The target is an HTH crp-type domain-containing protein from Paracoccaceae.

Target sequence: MARTRAAEVDRDGRTEVLLERFAEHYPIYQYAFVEFVVDHLTDLARSFEGDLQKMLLLAVIGQRRLRAIREAGGDPRAVPAERMSVSASRLADVTGIPRESVRRKLARMEERGWIAQAADGGWFILADESGTDTRVRRDLAEVDLRSRRRVARLVADLEALCDRPGG

Starting binder sequence: SEELWEEIKAAFEDFDDDFMANLQKYYAAVNAIDASGDDDDEADEKIAAAFDSFLAEVETRAQQLQNEIEEAMRRH

The predicted pose of the binder on its target:
């Protein structure tokens, strides 16, 4: 009959331990999270020259690309551009950005070599002959690496709270 | 104490509200710049400046949050 407390602890799991540690060390948790959010947003937005609307538009087009590739079994060479494209009207509807603004920002990203128009007039992320190497990926490679490092550091810092003595 | 935790939670909630208000202000500025009739390079330059202003406000507010939390901890 002496096993009840140990069994309850065994059932709590890692998430519940983390939540208790966040509460016990809330200023540490709060500073790490706020610093992460601010640094991450700043880094991403600077890659779009401070234009978060360009970032949002590219994200919608990128998700369309990833969905189309997944539906085709993971081979981007098997996916025609029209399957990966999003119309300017659809982009305006989804994002709430005015249509004229959408068209201007798409044209600017086309000038960077990031996107192009398909035969149906929709916009897709431009890739090389392999279908896997994109100017977007090359231009964002450094920010992607910094982002992965930032996430890994946040995870490590927050998990360290589980190793601290209680109280 | 429970009183300290409630004060810290309230400070964080106020920070989040202010962050969202600052973001909305930035978004409104971007929409206004795009509607102004400026050429594309001028519009992009003004949008970059609007983001710099947004970032400066967020950084100032984050320092204020830190000060509020430190003050709350001193009182308890």
């Amino acid at each position: 009959m002496a096993r009840t407390r140990a069994a309850e602890v065994d059932r709590d799991g890692r998430t519940e331990v983390l939540l208790e540690r966040f509460a016990e060390h809330y200023p540490i948790y709060q500073y790490a999270f706020v610093e992460f959010v601010v640094d991450h947003l700043t880094d991403l937005a600077r890659s779009f020259e401070g234009d978060l609307q360009k970032m949002l538009l590219l994200a919608v087009i990128g998700q369309r690309r990833l969905r189309a590739i997944r539906e085709a079994g993971g081979d981007p060479r098997a996916v025609p551009a029209e399957r990966m494209s999003v119309s300017a009207s659809r982009l305006a509807d989804v994002t709430g950005i005015p249509r004229e603004s959408v068209r201007r920002k798409l044209a600017r990203m086309e000038e960077r070599g990031w996107i192009a128009q398909a035969a149906d007039g929709g916009w897709f992320i431009l890739a090389d002959e392999s279908g896997t190497d994109t100017r977007v990926r090359r231009d964002l490679a450094e920010v992607d690496l910094r982002s992965r490092r930032r996430v890994a550091r946040l995870v490590a810092d927050l998990e360290a709270l589980c190793d601290r003595p209680g109280g | 104490s429970e009183e300290l935790w409630e004060e810290i939670k309230a400070a964080f909630e106020d920070f989040d509200d202010d962050f969202m208000a600052n973001l909305q202000k930035y978004y409104a500025a971007v929409n206004a710049i795009d509607a102004s009739g400026d050429d594309d390079d001028e519009a992009d330059e003004k949008i970059a400046a609007a983001f710099d202003s947004f970032l400066a406000e967020v950084e100032t507010r984050a320092q204020q949050l830190q000060n509020e939390i430190e003050e709350a901890m001193r009182r308890h």

All structures and binding effects here are computed estimates that experiments would need to confirm.

Could you say whether V30N, D34V, I47D and I69L together are favourable for binding the target?

Prediction: No, strongly unfavourable. The mutant has no reliable modelled pose. In the parent, D34 on helix 1 forms salt bridges with target R104 and K105, which valine cannot do. I47 on helix 2 rests against target D51, where another aspartate might be repelled. V30 and I69 touch target Q53 and Q30, respectively. No single mutation can be blamed, and the starting design remains the parent.

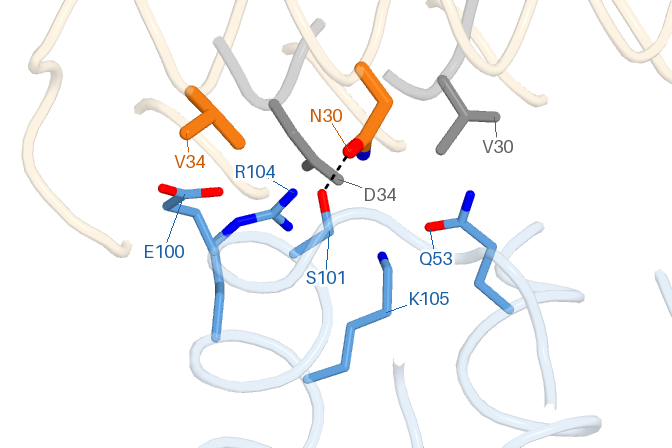
D34V and V30N near target Q53, S101, R104 and K105, with old side chains gray, new ones orange and target residues blue. Throughout, dashed lines are the polar contacts of just the one model drawn; a bond that most other predictions lack is treated as absent in the text.

Would F12I, F15L, D44W and F51Y give the target a stronger partner than the parent?

Prediction: No, a far weaker one, again without a dependable pose. Tryptophan removes the charge that pairs D44, on helix 2, with target K54, R104 and R108, a plausible cost. The mutant also alters F12, which touches target Q30, and F51, which lies against target A45 and G50. F15 has no steady contact to lose.

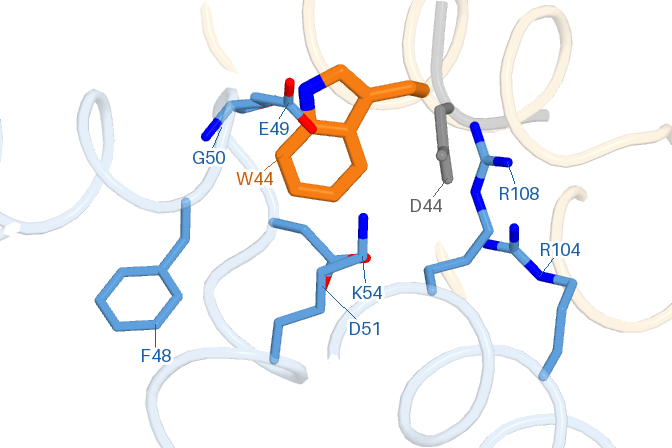
D44W, laid onto the parent's pose, near target D51, K54, R104 and R108.

Is binding lost with D41E?

Prediction: No, it's preserved. D41 on helix 2 forms a salt bridge with target R108, which the longer glutamate only grazes. That particular bridge seems dispensable. With no gain, the parent stays.

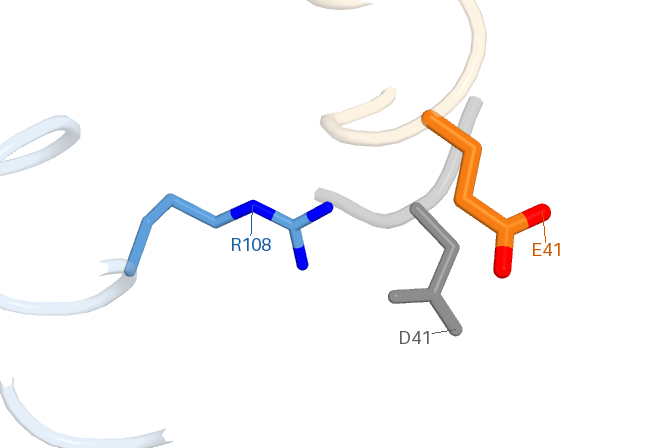
D41E beside target R108.

Could you let me know whether Y27W is likely to hurt the interaction with the target?

Prediction: No, it should help a great deal. Tyrosine at this helix 1 position touches only target Q53. Tryptophan keeps that contact and reaches target L52, L56 and I97, so its larger ring probably pays off by covering this hydrophobic patch. Y27W is the only mutation, so the credit is its own, and this mutant becomes the parent.

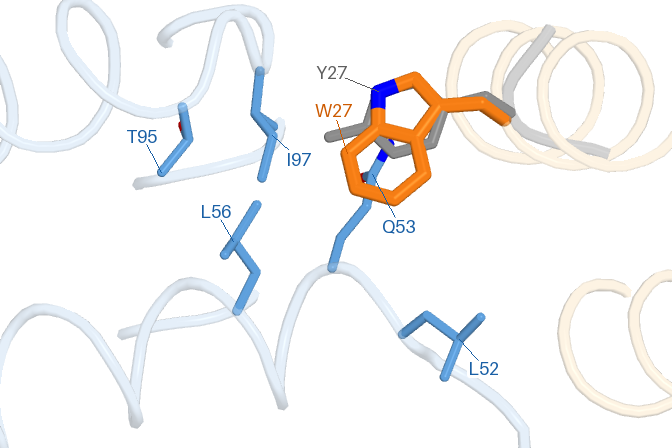
Y27W among target L52, Q53, L56 and I97.

Is the mutant with W5F, D16W and A62R worse at binding than the parent?

Prediction: No, it's better. D16 on helix 1 has no steady contact, whereas tryptophan hydrogen-bonds to target Q30 and lies against F33, V34 and V37. On helix 2, R62 settles onto target V34, which alanine hardly reaches. F5 keeps target Y26 but lets go of A23. The added nonpolar coverage is a likely explanation, though the three effects are not separated. All three are carried forward.

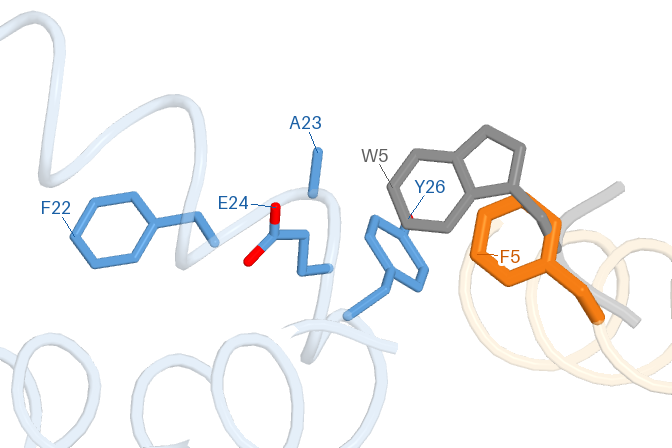
W5F beside target A23 and Y26.

Hypothetically, would I8N, W27F, D44E and F51Y make binding worse or better?

Prediction: Worse. The smaller ring of F27 no longer reaches target I97, and E44 keeps the salt bridges to target K54 and R108 but drops R104. Y51 trades contact with target T42 for a hydrogen bond to the backbone of L41, while N8 still touches target P27. The losses may outweigh the new bonding, and the parent is kept.

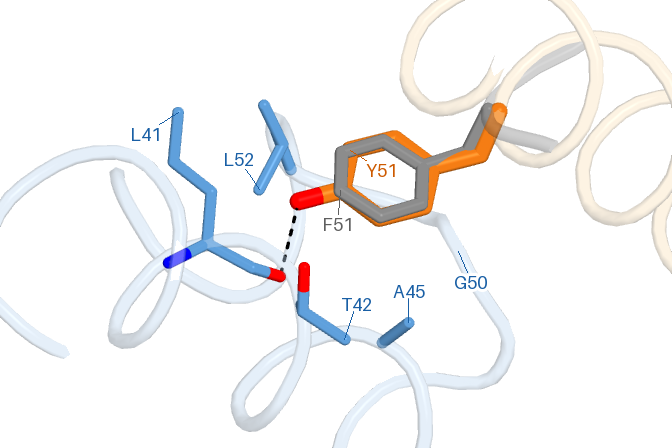
F51Y near target L41, T42, A45, G50 and L52.

Are D34Y, I47T, F54L and L55I a favourable set of changes?

Prediction: Neutral, neither favourable nor harmful. Y34 gives up its salt bridges but lies along target S101, R104 and K105, with a backbone hydrogen bond to R104, which may compensate. On helix 2, T47 and I55 maintain the contacts with target D51 and T42, while L54 loses target L41. Position 34 apparently need not be acidic, but the parent is unchanged.

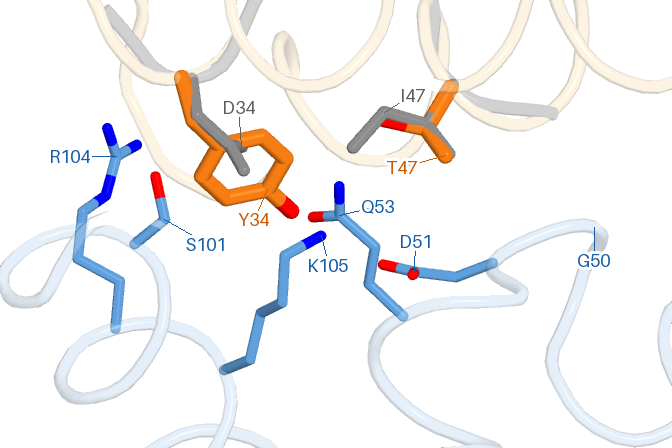
D34Y and I47T near target D51, S101, R104 and K105.

If you have time, could you check whether W27Q, I47L and F51S make a stronger partner for the target?

Prediction: No, an equivalent one. Q27 replaces the tryptophan's broad packing with a hydrogen bond to target Q53. S51 retains only target G50, L47 merely brushes its surroundings, and binder L55 picks up target A45. The contacts do not explain why so much lost packing costs so little, but tryptophan is evidently not the only workable residue at 27. The parent stays.

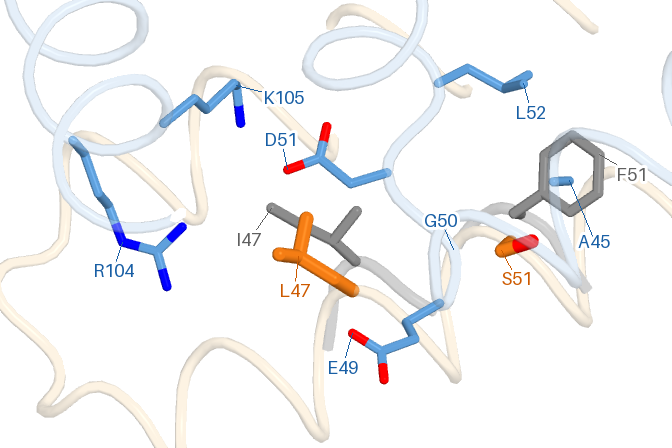
F51S and I47L near target A45, G50, D51 and L52.

Does binding suffer with F12Y, S36G, E59Y and Q66Y?

Prediction: No, it improves. On helix 2, Y59 gains contact with target V38 and a hydrogen bond to T42, where glutamate had no steady partner. Y66 rests on target Y31 and E35 and hydrogen-bonds to the latter, whereas glutamine only skimmed Y31. Binder R62 adds a salt bridge to target E35.

On helix 1, Y12 keeps target Q30 and V34 and swaps Y31 for Y26, while position 36 still makes no steady contact. Tyrosine plausibly suits this mixed surface by offering both a ring and a hydroxyl. The four mutations share the credit and enter the new parent.

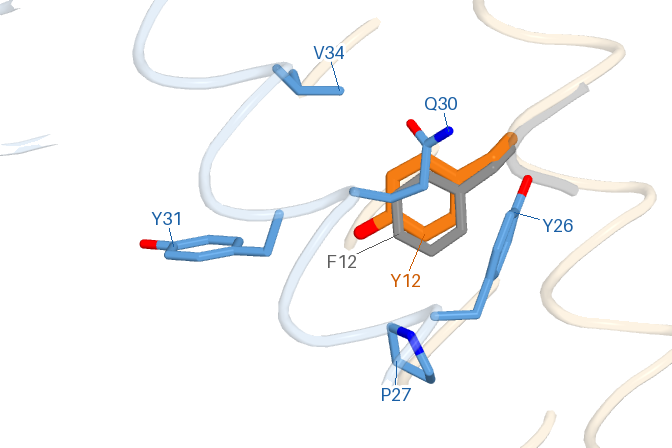
F12Y near target Y26, Q30, Y31 and V34.

If it isn't too much trouble, are F5Y, D40S, F51M and Y59I likely to hurt the interaction?

Prediction: No, it probably stays the same. Y5 still touches target Y26, and M51 covers target A45, G50 and L52 as phenylalanine does. S40, on helix 2, exchanges a salt bridge to target R104 for a backbone hydrogen bond and no longer places a negative charge near target E111. I59 loses both tyrosine contacts, suggesting that Y59 is not essential. None is adopted.

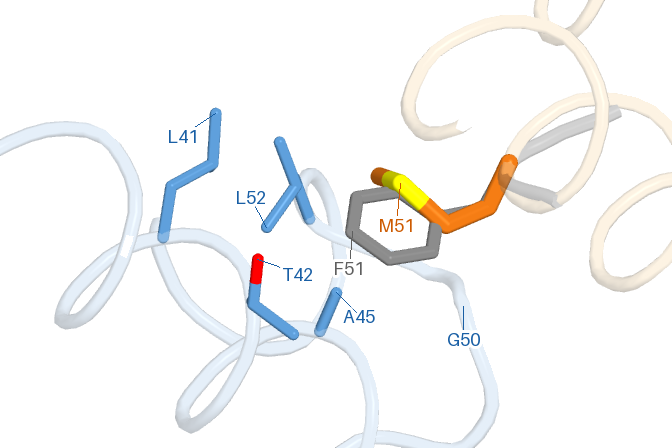
F51M near target A45, G50 and L52.

Does the mutant with K9I, N31K, D41E and L55R bind worse than the parent?

Prediction: No, they're comparable. On helix 1, I9 keeps target Y26, and K31 keeps target P98 but loses the hydrogen bond to Q53. E41 again slips from target R108, and R55 stays on target T42 while bringing a like charge near R46. A new salt bridge from binder R62 to target D39 may offset these drawbacks. The parent is retained.

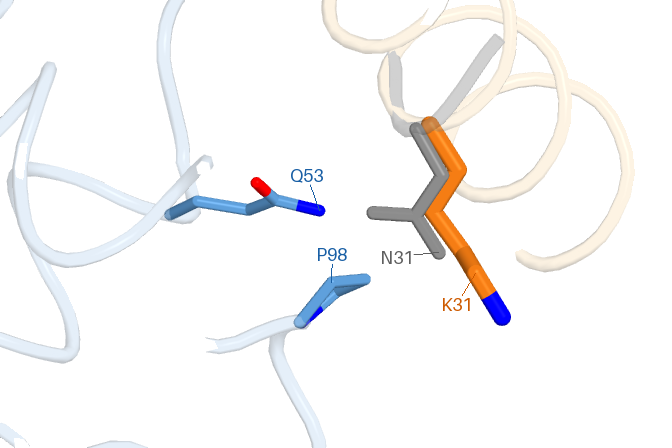
N31K beside target Q53 and P98.

Would N31E, I47V and Y59Q make this binder worse or better?

Prediction: Neither. E31 loses the hydrogen bond to target Q53, V47 still meets target D51, and Q59 leaves target V38 and T42. Binder R62 again pairs with target D39. Positions 31 and 59 have now each tolerated two replacements, so their hydrogen bonds look optional. The parent stands.

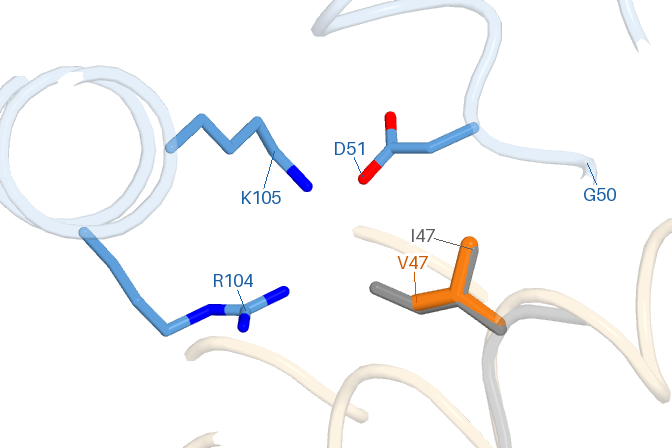
I47V near target G50 and D51.

Sorry to bother you, but is the combination of F19L, W27Y and D40T favourable?

Prediction: No, unfavourable. Y27 falls back to touching only target Q53, reversing the earlier gain, which makes it a likely contributor. L19 on helix 1 loses the phenylalanine's contact with target L41, and T40 loses the salt bridge to target R104. Either could add to the decline, and all three are discarded.

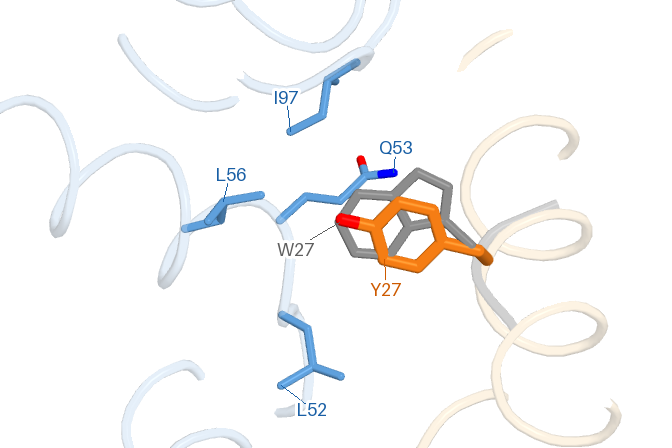
W27Y among target L52, Q53, L56 and I97.

Could you check whether Y12S, W16L, D41Q and R62H give the target a stronger partner?

Prediction: No, a weaker one. S12 hydrogen-bonds to target Q30 but loses Y26 and V34, and neither L16 nor Q41 makes a steady contact. H62 touches target Y31 and V34 but lacks the salt bridge to E35, a residue that binder Y66 also releases. Thinner coverage around target V34 is a plausible cause. The parent stays.

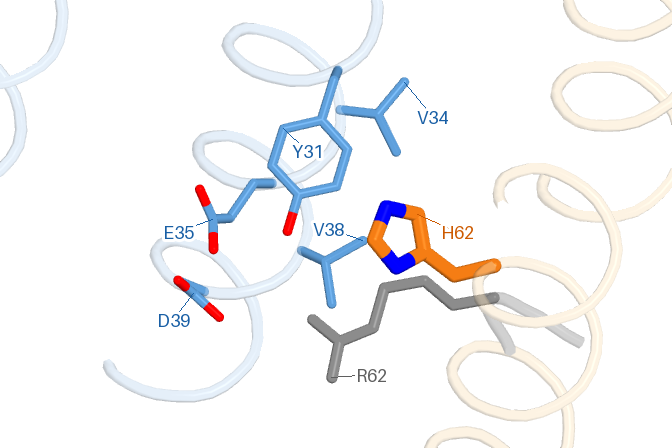
R62H near target Y31, V34, E35 and V38.

Is binding lost with Y12V, D40Q and D41N?

Prediction: Yes, it declines. V12 reaches only target Q30, and binder W16 loses its hydrogen bond to that residue. Q40 and N41 still contact the target's R104 and R108 patch but cannot form salt bridges. Each of those bridges has been given up before without net harm, so the missing ring at 12, or the removal of both charges at once, may matter more. The parent is kept.

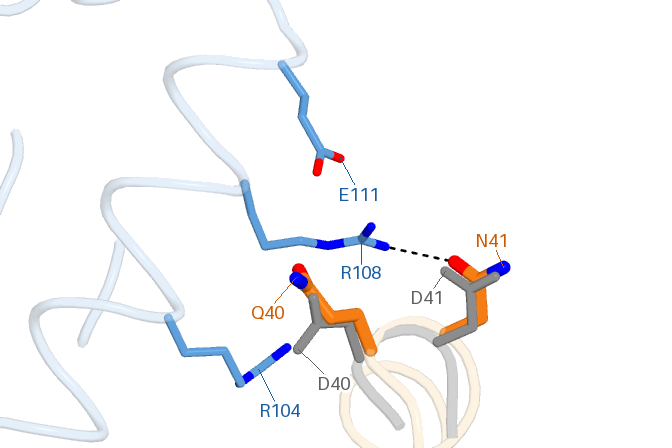
D40Q and D41N near target R104, R108 and E111.

Are W16F, V30I and R62A likely to hurt the interaction with the target?

Prediction: Yes, they likely do. F16 keeps target V34 and V37 but loses F33 and, lacking the indole NH, the hydrogen bond to Q30. A62 is too short to hold target V34, E35 or V38. I30 still touches target Q53, although nearby binder W27 loses target L52 and L56. Positions 16 and 62 are likely contributors, but their effects are not separated. The parent remains.

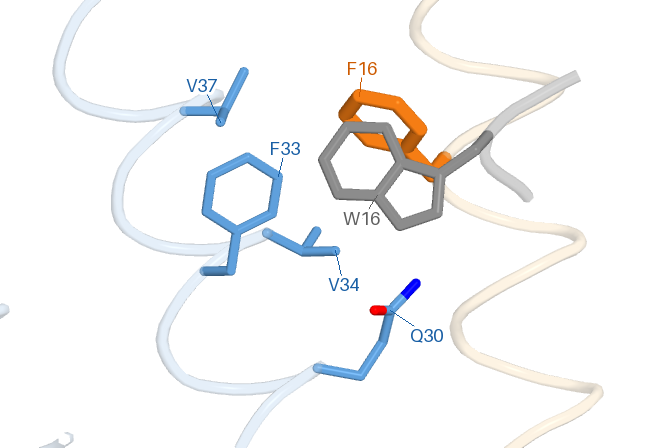
W16F near target Q30, F33, V34 and V37.

The best design overall carries W5F, F12Y, D16W, Y27W, S36G, E59Y, A62R and Q66Y, and is predicted to bind far better than the starting binder.

Final sequence: SEELFEEIKAAYEDFWDDFMANLQKYWAAVNAIDAGGDDDDEADEKIAAAFDSFLAEVYTRRQQLYNEIEEAMRRH

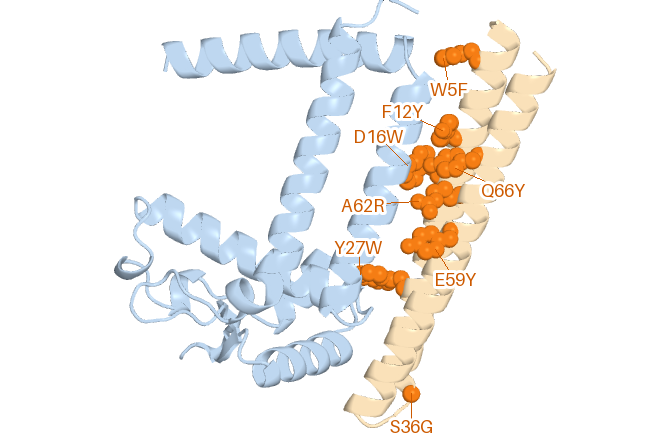
The final complex, with the target pale blue, the binder pale orange and side chains that differ from the start as orange spheres.

What does this target want from a binder?

The predictions favour large side chains over two largely nonpolar patches. Binder W27, the one individually isolated gain, covers target L52, L56 and I97. Binder Y12, W16, R62 and Y66 cover the target helix from Y26 to V38, combining packing with polar bonds to Q30 and E35. Aspartates at binder positions 34, 40, 41 and 44 complement target K54, R104, K105 and R108, although individual salt bridges can be spared. Binder positions 31, 47, 51, 55 and 59 each accept several side chains.

The predictions argue against shrinking binder residues 12, 16 or 62, putting tyrosine or phenylalanine at 27, replacing D44, neutralising D40 and D41 together, or placing an acid at 47 beside target D51. Most of these warnings come from mutants with several mutations, so they mark risks without settling the cause.